# Designing an antibody Fv against a DUF596 protein

The target is a DUF596 domain-containing protein from Gammaproteobacteria.

Target sequence: MLLCCRDSEEFKEIVEWSQGLAVDALWLSVCKTFSCEGYNDRKRIFLQVLAELILEGRVFLANGDRLKGDVVEQIAAFDSAWPAEQDTDEALFWITKDGVSWVPGGLVWVYKDGTEVWT

Starting Fv, with heavy (HC) and light (LC) chains each numbered sequentially: VH: QVQLPESGPRLVKPSETLSLTCSVSGESISNDDYSWTWIRQHPGKGLEWIGNIRGDGSTYYSPSLKTRLTISIDTSKNQFYLRLNSATAADTAVYYCARRSTAYDGRPPYYLGMDVWGQGTTVTVSS VL: DIVMTQSPLSLPVTPGEPASISCRSSQSEDSQILPLFRDWYLQKPGQSPQLLIYLLSRRFSGVPDRFSGSGSGTYFTLKISRVEAEDVGVYYCMQVWKLHYTFGQGTKVEIK

Structure prediction before any mutation:
């Protein structure tokens, strides 16, 4: 439960693993890095990493267009939409077992040269 | 220069509705970069969050006040409003409006605090 | 319901000396905690509150660098490296989680 800082070794590892990839890769990277933690703790860590990436300007969320609202609102939207553990599809993080897309938006990675990678 | 003067009746009778207006100047209330906040401060006590509204009318309320609370917006007048039904003496306070910056440009830092505050208006609930 | 508990509630200081105010969230470390969404506000005598620190540790525009914020888990702290006479007032911590905003009860800082 120690990841709350963008300079931690765990944060750097997660970003290295998932940079440029879709939201499911970010989730899997958290799960791999914190494999001994419970599901709810891994969810909390995912939301912290996502918030840090947004605040650093390294990603933004989009669903066709950039999501509105601040980082607090966007994280709350993610938390509110997040299905119960038993309802998630292990292979396809962003959809429920019923085939319903639940994520508020996908990742767009922003690089120093202004390049955007839409996932 | 952004300013947020509060206005409304200073005396409200018990069981009546407490109604306040925040008039926004120097900034459009419909700007997607901001949300608009009501906060109160009871006599000799600390700050208590009441709720937020965005330019599109979406609201977030304090759970303790939610059943009595309505926050609304009028973009044509550049104003947002507080209505608190069934007022009691416990609602006596200084009421502030504030701006919460939600600006996002893909680059840090974001201003996510309450960066502009009104001067406050005292409302007394008393017979 | 989340409660934010500040310590101390009253802090008499001598100008030039350091000061520290802590804030504790009643939210469990085993629950969903996002410690990043924490602010500090100062209400000087007779004034409206003003933002000092947002996002746990970022100073708002115009706030002197003698103010710093930090924290982890359920605890976060405001430090003033060298208190000045203009720093008197009531300091409030604040946490945002799931769009609910909770203030601490305030710490009154005054010159002894």
């Amino acid at each position: 439960m120690l990841l709350c800082c963008r300079d931690s070794e765990e944060f750097k590892e997660i970003v290295e693993w998932s940079q440029g990839l879709a939201v499911d890769a970010l989730w899997l990277s958290v799960c791999k890095t914190f494999s001994c933690e419970g599901y709810n703790d891994r969810k909390r860590i995912f939301l912290q990493v996502l918030a840090e990436l947004i605040l650093e300007g390294r990603v933004f969320l989009a669903n066709g267009d950039r999501l509105k609202g601040d980082v607090v609102e966007q994280i709350a939207a993610f938390d509110s939409a997040w299905p119960a553990e038993q309802d998630t599809d292990e292979a396809l993080f962003w959809i429920t077992k019923d085939g319903v897309s639940w994520v508020p938006g996908g990742l767009v990675w922003v690089y120093k040269d202004g390049t955007e990678v839409w996932t | 220069q952004v300013q947020l003067p509060e206005s409304g009746p200073r005396l409200v009778k018990p069981s009546e509705t407490l109604s306040l207006t925040c008039s926004v100047s120097g900034e459009s209330i419909s700007n997607d970069d901001y949300s608009w906040t009501w906060i109160r401060q009871h006599p000799g006590k600390g700050l208590e969050w009441i709720g937020n509204i965005r330019g599109d009318g979406s609201t977030y309320y304090s759970p303790s006040l939610k059943t009595r609370l309505t926050i609304s917006i009028d973009t044509s007048k550049n104003q947002f409003y507080l209505r608190l039904n069934s007022a009691t003496a416990a609602d006596t306070a200084v009421y502030y409006c504030a701006r919460r910056s939600t600006a996002y440009d893909g680059r840090p830092p974001y201003y996510l605090g309450m960066d502009v505050w009104g001067q406050g208006t005292t409302v007394t609930v008393s017979s | 319901d989340i409660v934010m508990t500040q310590s101390p509630l009253s802090l008499p200081v001598t100008p030039g000396e350091p000061a520290s105010i802590s804030c504790r969230s009643s939210q469990s470390e085993d629950s969903q905690i996002l410690p990043l969404f924490r602010d500090w506000y100062l209400q000087k005598p007779g004034q409206s509150p003003q933002l000092l620190i947002y996002l746990l540790s970022r100073r708002f525009s115009g706030v002197p660098d003698r103010f710093s914020g930090s924290g982890s888990g359920t605890y976060f702290t405001l430090k003033i490296s060298r208190v000045e006479a203009e720093d008197v007032g009531v300091y409030y911590c604040m946490q945002v989680w799931k769009l609910h905003y909770t203030f601490g009860q305030g710490t009154k800082v005054e010159i002894k």

All structures and outcomes below are model predictions, and none has been tested by experiment.

## 1. HC Leu112→Asn and LC Phe37→Met

HC Leu112, in CDR-H3, has no steady target contact. LC Phe37, in CDR-L1, rests against target Val71, Val72 and Ile75.

In this variant, the predicted interaction is weakened, so the starting design remains the reference, the design on which the next replacements are made. No reliable pose emerges. Flexible methionine may cover this hydrophobic patch less well than a ring, but either replacement could be responsible.

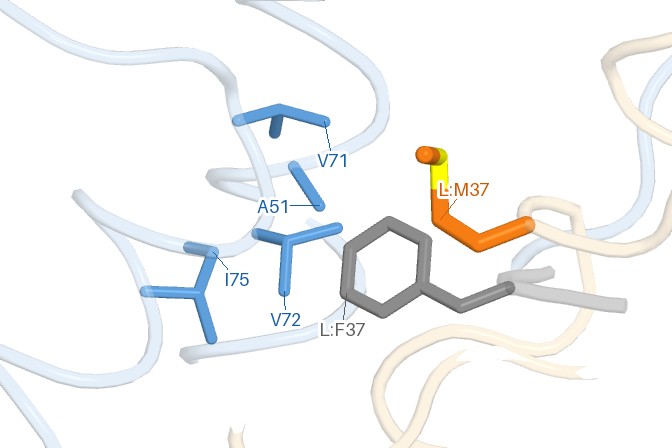
LC Phe37→Met near target Val71, Val72 and Ile75, with the old side chain gray, the new one orange and target residues blue. The close-ups each come from a single predicted structure, whose polar contacts are dashed; only those that persist from model to model count as bonds in the text.

## 2. HC Thr102→Arg and HC Tyr110→Ser

In CDR-H3, HC Thr102 touches target Asp70, and HC Tyr110 covers target Ile54 and Leu55.

Introduced into the reference, the pair produces a predicted loss in binding. The arginine meets target Asp70 without forming a salt bridge, the serine only grazes the surface, and HC Asp32 loses its salt bridge to target Lys68. Removing a ring from hydrophobic neighbors is a plausible cost.

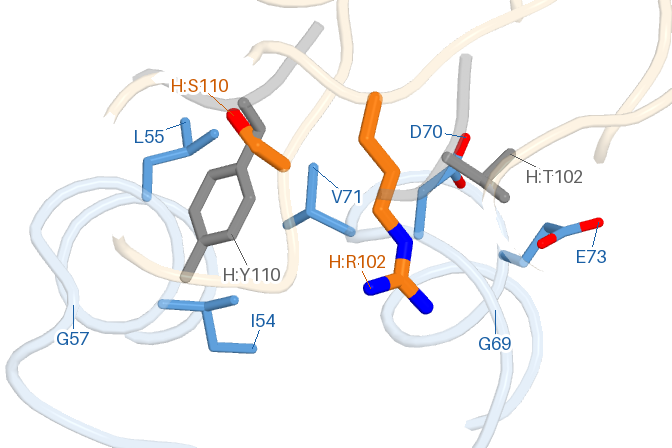
HC Tyr110→Ser and HC Thr102→Arg near target Ile54, Leu55, Asp70 and Val71.

## 3. HC Asp32→Glu and HC Asp105→Tyr

HC Asp32, in CDR-H1, forms a salt bridge with target Lys68. HC Asp105, in CDR-H3, has no stable partner.

With these replacements, the binder is expected to bind less tightly. The pose shifts and the glutamate loses contact, while the tyrosine reaches target Phe60 and Arg66. Further contacts appear, including a salt bridge from LC Arg58 to target Glu52, but they apparently do not compensate for the disturbed fit.

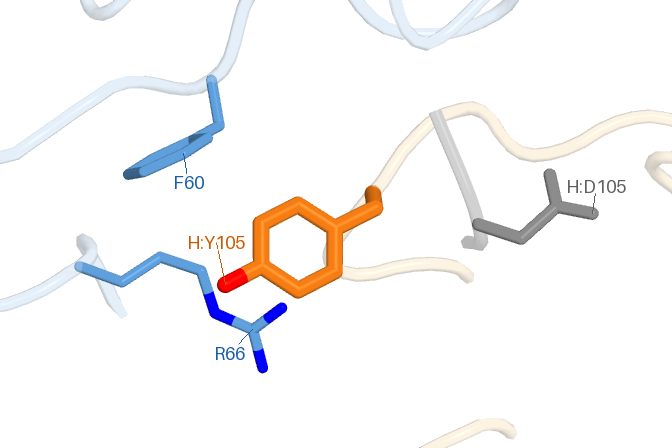
HC Asp105→Tyr near target Phe60 and Arg66, with the old binder laid onto the new pose.

## 4. HC Tyr104→Val and HC Tyr110→Trp

HC Tyr104, in CDR-H3, makes no lasting contact, whereas HC Tyr110 lies on target Ile54 and Leu55.

According to the structural model, the pair decreases binding. In a shifted pose, the valine meets target Asp70 and Val71, but the tryptophan only brushes target Arg6 and Leu55. The salt bridge to target Lys68 also disappears. The larger ring may fit poorly where tyrosine sits.

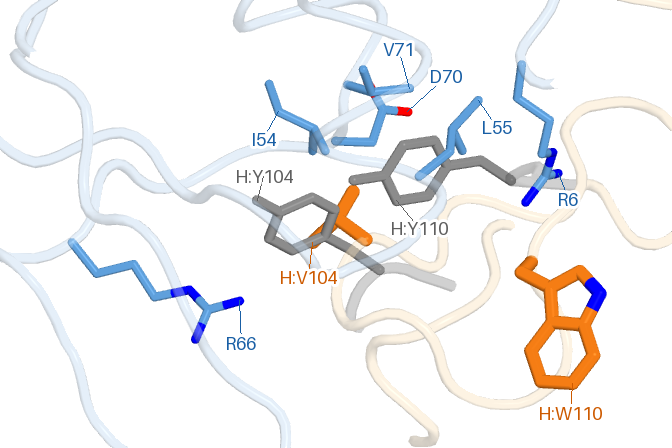
HC Tyr110→Trp and HC Tyr104→Val near target Leu55, Asp70 and Val71, with the old binder laid onto the new pose.

## 5. HC Pro109→Asn and LC Gln32→Phe

HC Pro109, in CDR-H3, has no steady contact. LC Gln32, in CDR-L1, just reaches target Arg44.

Against the reference, predicted binding is stronger, and both replacements are carried forward. The asparagine hydrogen-bonds to target Arg66 and the backbone of target Gly69, while the phenylalanine lies against target Arg44. HC Arg107 gains a hydrogen bond to the backbone of target Leu55. Together, these gains may outweigh losing the salt bridge to target Lys68 and the contact of LC Phe37 with target Ile75.

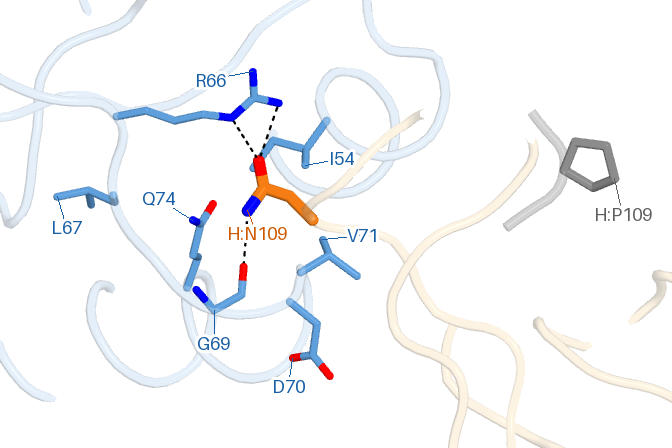
HC Pro109→Asn near target Arg66, Gly69 and Gln74, with the old binder laid onto the new pose.

## 6. LC Leu55→Gln and LC Arg58→Lys

In CDR-L2, LC Leu55 touches target Leu55, and LC Arg58 sits near the like charge of target Arg6.

The modelled interaction is essentially preserved, and the reference stays. Glutamine keeps the contact with target Leu55, and lysine keeps a positive charge near target Arg6, which probably explains why little changes.

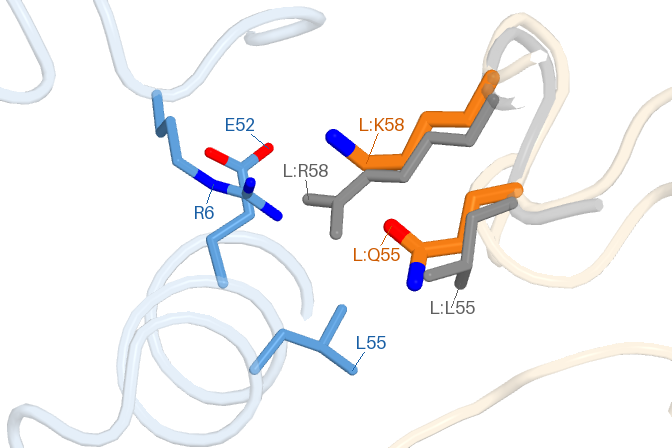
LC Arg58→Lys and LC Leu55→Gln near target Arg6, Glu52 and Leu55.

## 7. HC Tyr111→Arg and LC Leu34→Lys

HC Tyr111, in CDR-H3, rests on target Val72. LC Leu34, in CDR-L1, contacts target Leu47, Gln48 and Ile75.

Introduced into the reference, these replacements produce a large predicted loss in binding. The complex is too uncertain for contacts to be assigned. Both put charges against largely nonpolar surface, where shedding water would probably be costly.

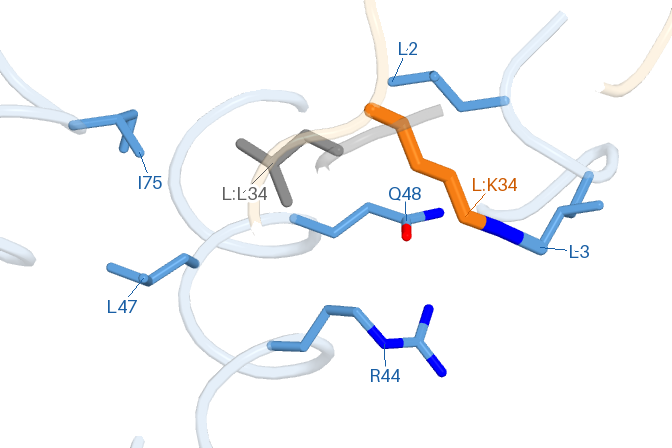
LC Leu34→Lys near target Leu47, Gln48 and Ile75.

## 8. HC Tyr111→Leu and LC Val96→Ile

HC Tyr111 and LC Val96, the latter in CDR-L3, both touch target Val72.

With this pair, the binder is expected to bind less tightly. The isoleucine keeps its contact, but the leucine does not. The pose moves, and HC Arg107 and HC Asn109 lose hydrogen bonds. The tyrosine may help position CDR-H3 in a way that a smaller hydrophobic side chain cannot.

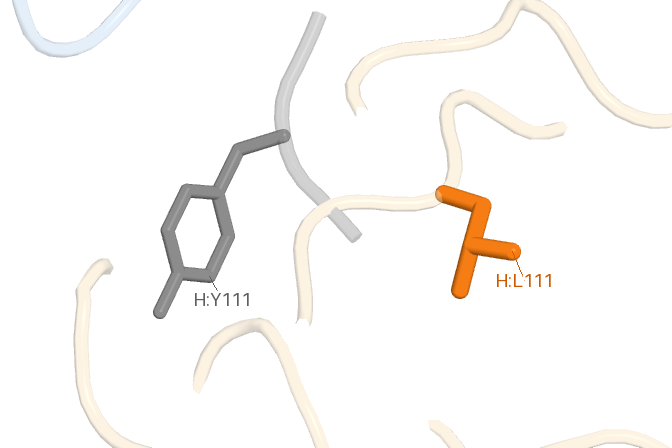
HC Tyr111→Leu, with the old binder laid onto the new pose and no target residue close enough to draw.

## 9. HC Asn109→Arg and HC Tyr110→Arg

HC Asn109 hydrogen-bonds to target Arg66 and Gly69 and touches target Gln74. HC Tyr110 rests on target Leu55.

According to the model, the pair greatly decreases binding. Neither arginine finds a steady partner, and neighboring loop residues lose contacts as the pose shifts. Long, charged side chains probably suit neither the vicinity of target Arg66 nor the nonpolar target Leu55.

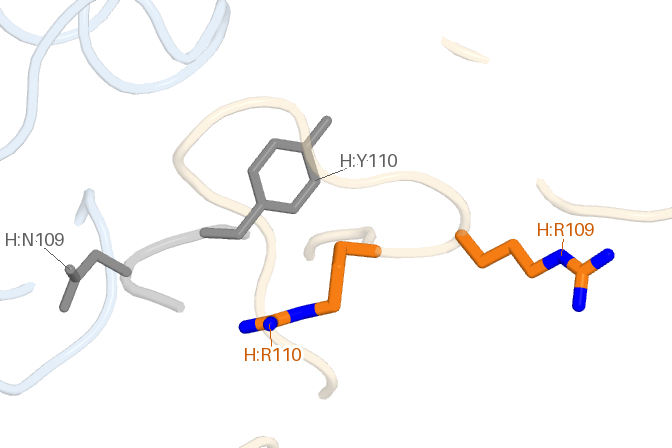
HC Asn109→Arg and HC Tyr110→Arg, with the old binder laid onto the new pose and no target residue close enough to draw.

## 10. HC Tyr110→Phe and LC Leu36→Ala

HC Tyr110 contacts target Leu55. LC Leu36, in CDR-L1, skims target Ala51, Glu52 and Leu55.

Compared with the reference, predicted binding is about equivalent, and neither replacement is kept. The alanine loses contact. The phenylalanine stays on target Leu55 and makes a backbone-to-backbone hydrogen bond with target Val71, suggesting that the ring matters more than the hydroxyl.

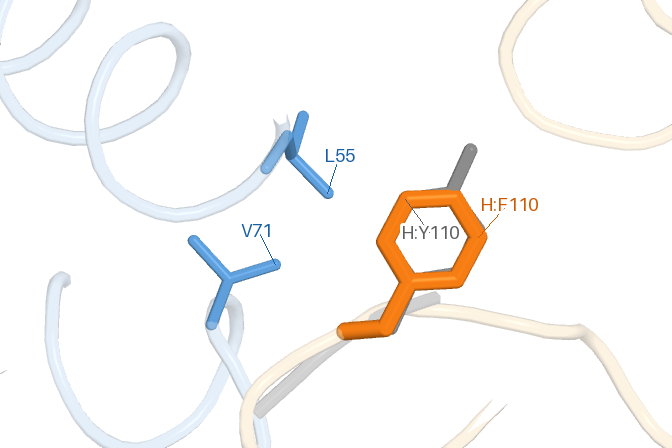
HC Tyr110→Phe near target Leu55 and Val71.

## 11. HC Tyr110→Leu and HC Tyr111→Asn

These adjacent tyrosines lie against target Leu55 and Val72, respectively.

In this variant, the computed interaction is weakened. Neither new side chain holds a contact. The pose shifts, bringing HC Leu112 onto target Asp70 and Val71, while HC Arg107 and HC Asn109 lose hydrogen bonds. The rings again appear to help seat the loop.

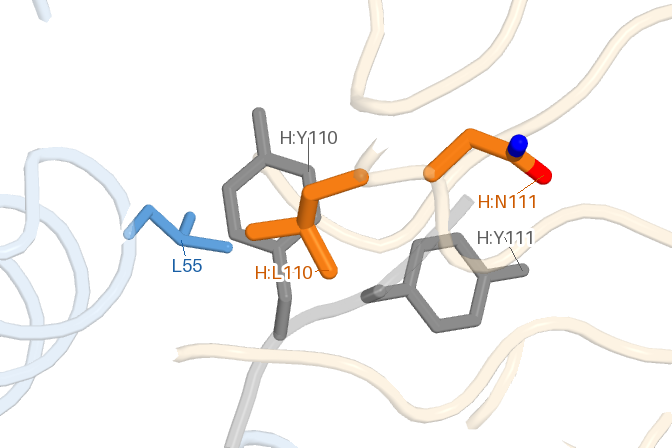
HC Tyr110→Leu and HC Tyr111→Asn near target Leu55, with the old binder laid onto the new pose.

## 12. LC Phe37→Asp and LC Arg58→Ser

LC Phe37 covers target Val71 and Val72, and LC Arg58 lies near target Arg6.

Placed in the reference, the pair produces a large predicted loss in binding, and no dependable pose is found. Serine removes a possible repulsion, but a carboxylate facing the valines probably costs much more. Like variant 1, this points to a preference for the aromatic ring.

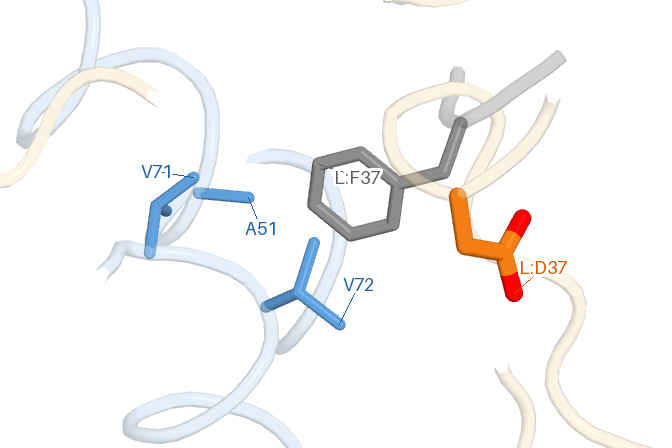
LC Phe37→Asp near target Ala51, Val71 and Val72.

## 13. HC Thr102→Tyr and HC Pro108→Asp

In CDR-H3, HC Thr102 touches target Asp70 and HC Pro108 touches target Arg66.

With these replacements, the binder is expected to bind less tightly. The tyrosine contacts target Asp70 and Val71, while the aspartate only grazes target Leu55 and Glu56. HC Arg107 and HC Asn109 lose hydrogen bonds to the target backbone. Added bulk, or the loss of proline's rigidity, may distort the loop.

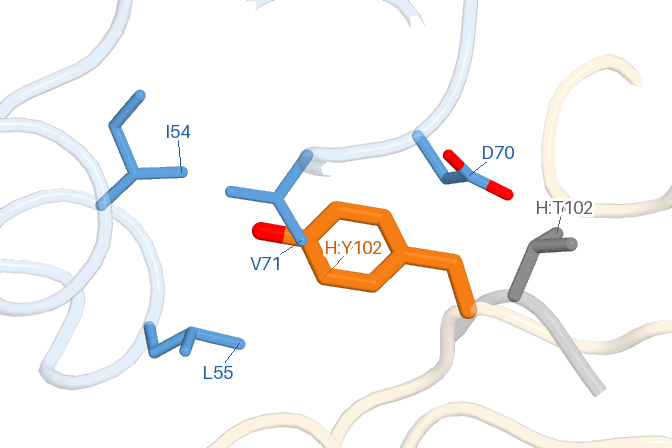
HC Thr102→Tyr near target Asp70 and Val71.

## 14. HC Thr102→Ser and LC Ser31→Arg

HC Thr102 rests against target Asp70. LC Ser31, in CDR-L1, has no regular partner.

According to the model, the pair increases binding, and this variant becomes the reference. The new serine keeps the contact with target Asp70. The arginine forms a salt bridge with target Glu37, and LC Phe32 gains contacts with target Glu37 and Ile45. Charge pairing is a plausible contributor, although the smaller serine may also help.

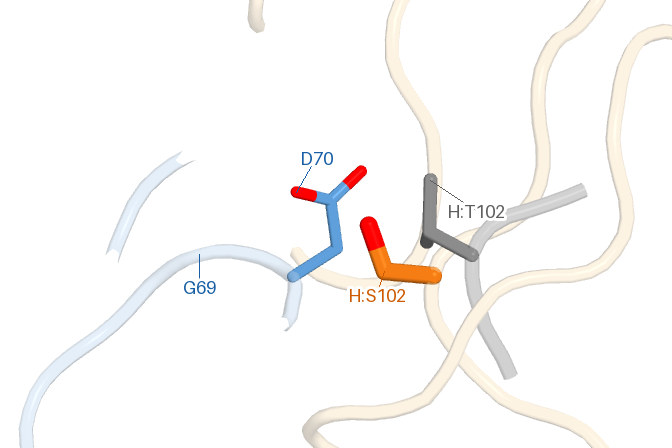
HC Thr102→Ser near target Gly69 and Asp70.

## 15. HC Ser102→Asn and LC Ile33→Arg

HC Ser102 contacts target Asp70. LC Ile33, in CDR-L1, lightly touches target Gln48.

Relative to the reference, predicted binding is weaker. The asparagine contacts target Gly69 and Asp70, while the arginine lands near target Arg44. Charge repulsion, crowding at HC position 102, or both may be responsible.

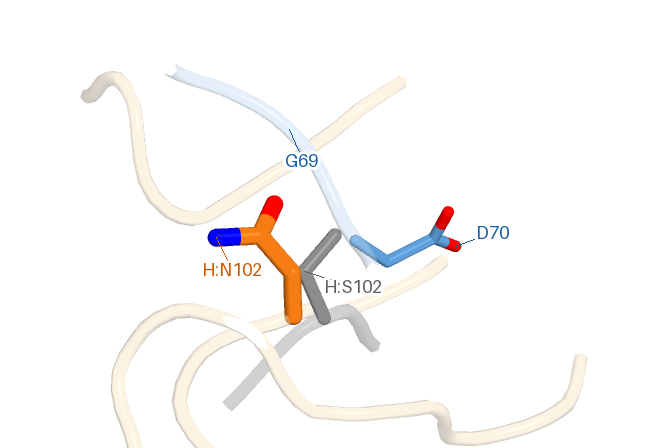
HC Ser102→Asn near target Gly69 and Asp70.

## 16. HC Ser102→Gly and HC Ala103→Lys

HC Ser102 touches target Asp70, while its CDR-H3 neighbor HC Ala103 has no steady contact.

In this variant, the predicted interaction is strengthened, and both replacements are kept. Their own contacts do not explain the gain: glycine scarcely reaches target Asp70, and lysine finds no stable partner. Elsewhere, HC Arg54 settles against target Gly69 and Glu73, and HC Tyr104 hydrogen-bonds to the backbone of target Ile54. HC Pro108 loses its contact with target Arg66, and HC Asn109 its hydrogen bond to that residue. Glycine may let the loop rearrange favorably.

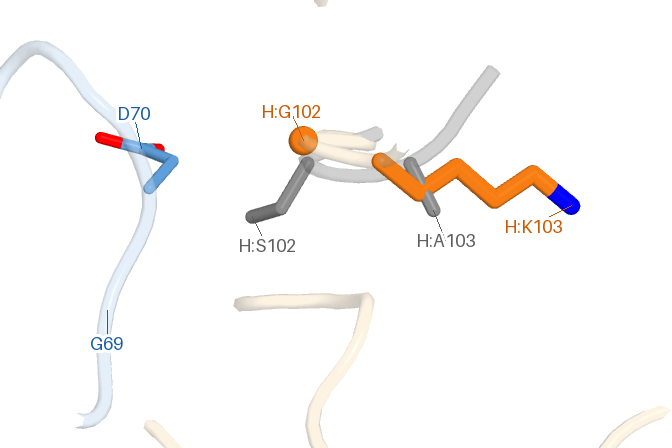
HC Ser102→Gly and HC Ala103→Lys near target Gly69 and Asp70.

## What the predictions favor

Variant 16 is the best design overall, predicted to bind far better than the start. It carries HC Thr102→Gly, HC Ala103→Lys, HC Pro109→Asn, LC Ser31→Arg and LC Gln32→Phe.

Final sequence: VH: QVQLPESGPRLVKPSETLSLTCSVSGESISNDDYSWTWIRQHPGKGLEWIGNIRGDGSTYYSPSLKTRLTISIDTSKNQFYLRLNSATAADTAVYYCARRSGKYDGRPNYYLGMDVWGQGTTVTVSS VL: DIVMTQSPLSLPVTPGEPASISCRSSQSEDRFILPLFRDWYLQKPGQSPQLLIYLLSRRFSGVPDRFSGSGSGTYFTLKISRVEAEDVGVYYCMQVWKLHYTFGQGTKVEIK

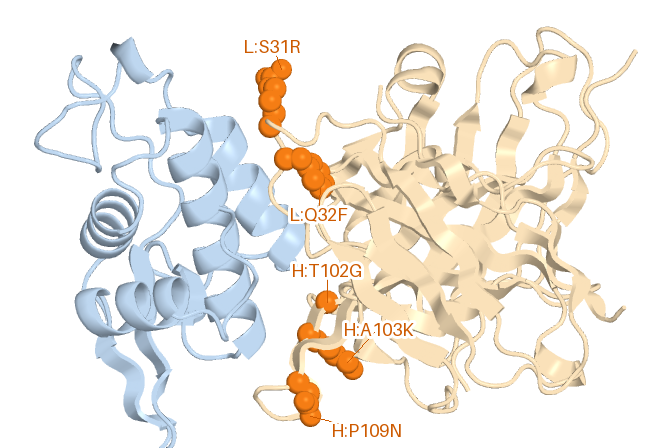
The final complex, with the target pale blue, the binder pale orange and side chains that differ from the start as orange spheres.

Because every variant pairs two replacements, preferences at single positions are inferences. The predictions favor nonpolar cover for target Leu55, Val71 and Val72, supplied by HC Tyr110, LC Phe37, LC Leu55, LC Val96 and LC Leu99. They favor phenylalanine at LC position 37, tyrosine or phenylalanine at HC position 110, and tyrosine at HC position 111.

Around this core, positive side chains meet acidic ones. HC Arg54 pairs with target Asp70 and Glu73, HC Arg100 with target Asp70, and LC Lys98 with target Asp79, although no variant tests these positions. HC Tyr104 and HC Arg107 add hydrogen bonds to the target backbone, and a small residue appears to suit HC position 102. HC Asn109, LC Arg31 and LC Phe32 accompany predicted gains, but are not among the main contacts of the final pose.

The predictions argue against charges on the hydrophobic surface, new positive residues near target Arg44 or Arg66, bulk at HC position 102, and exchanging the central rings for nonaromatic side chains or, at HC position 110, for tryptophan.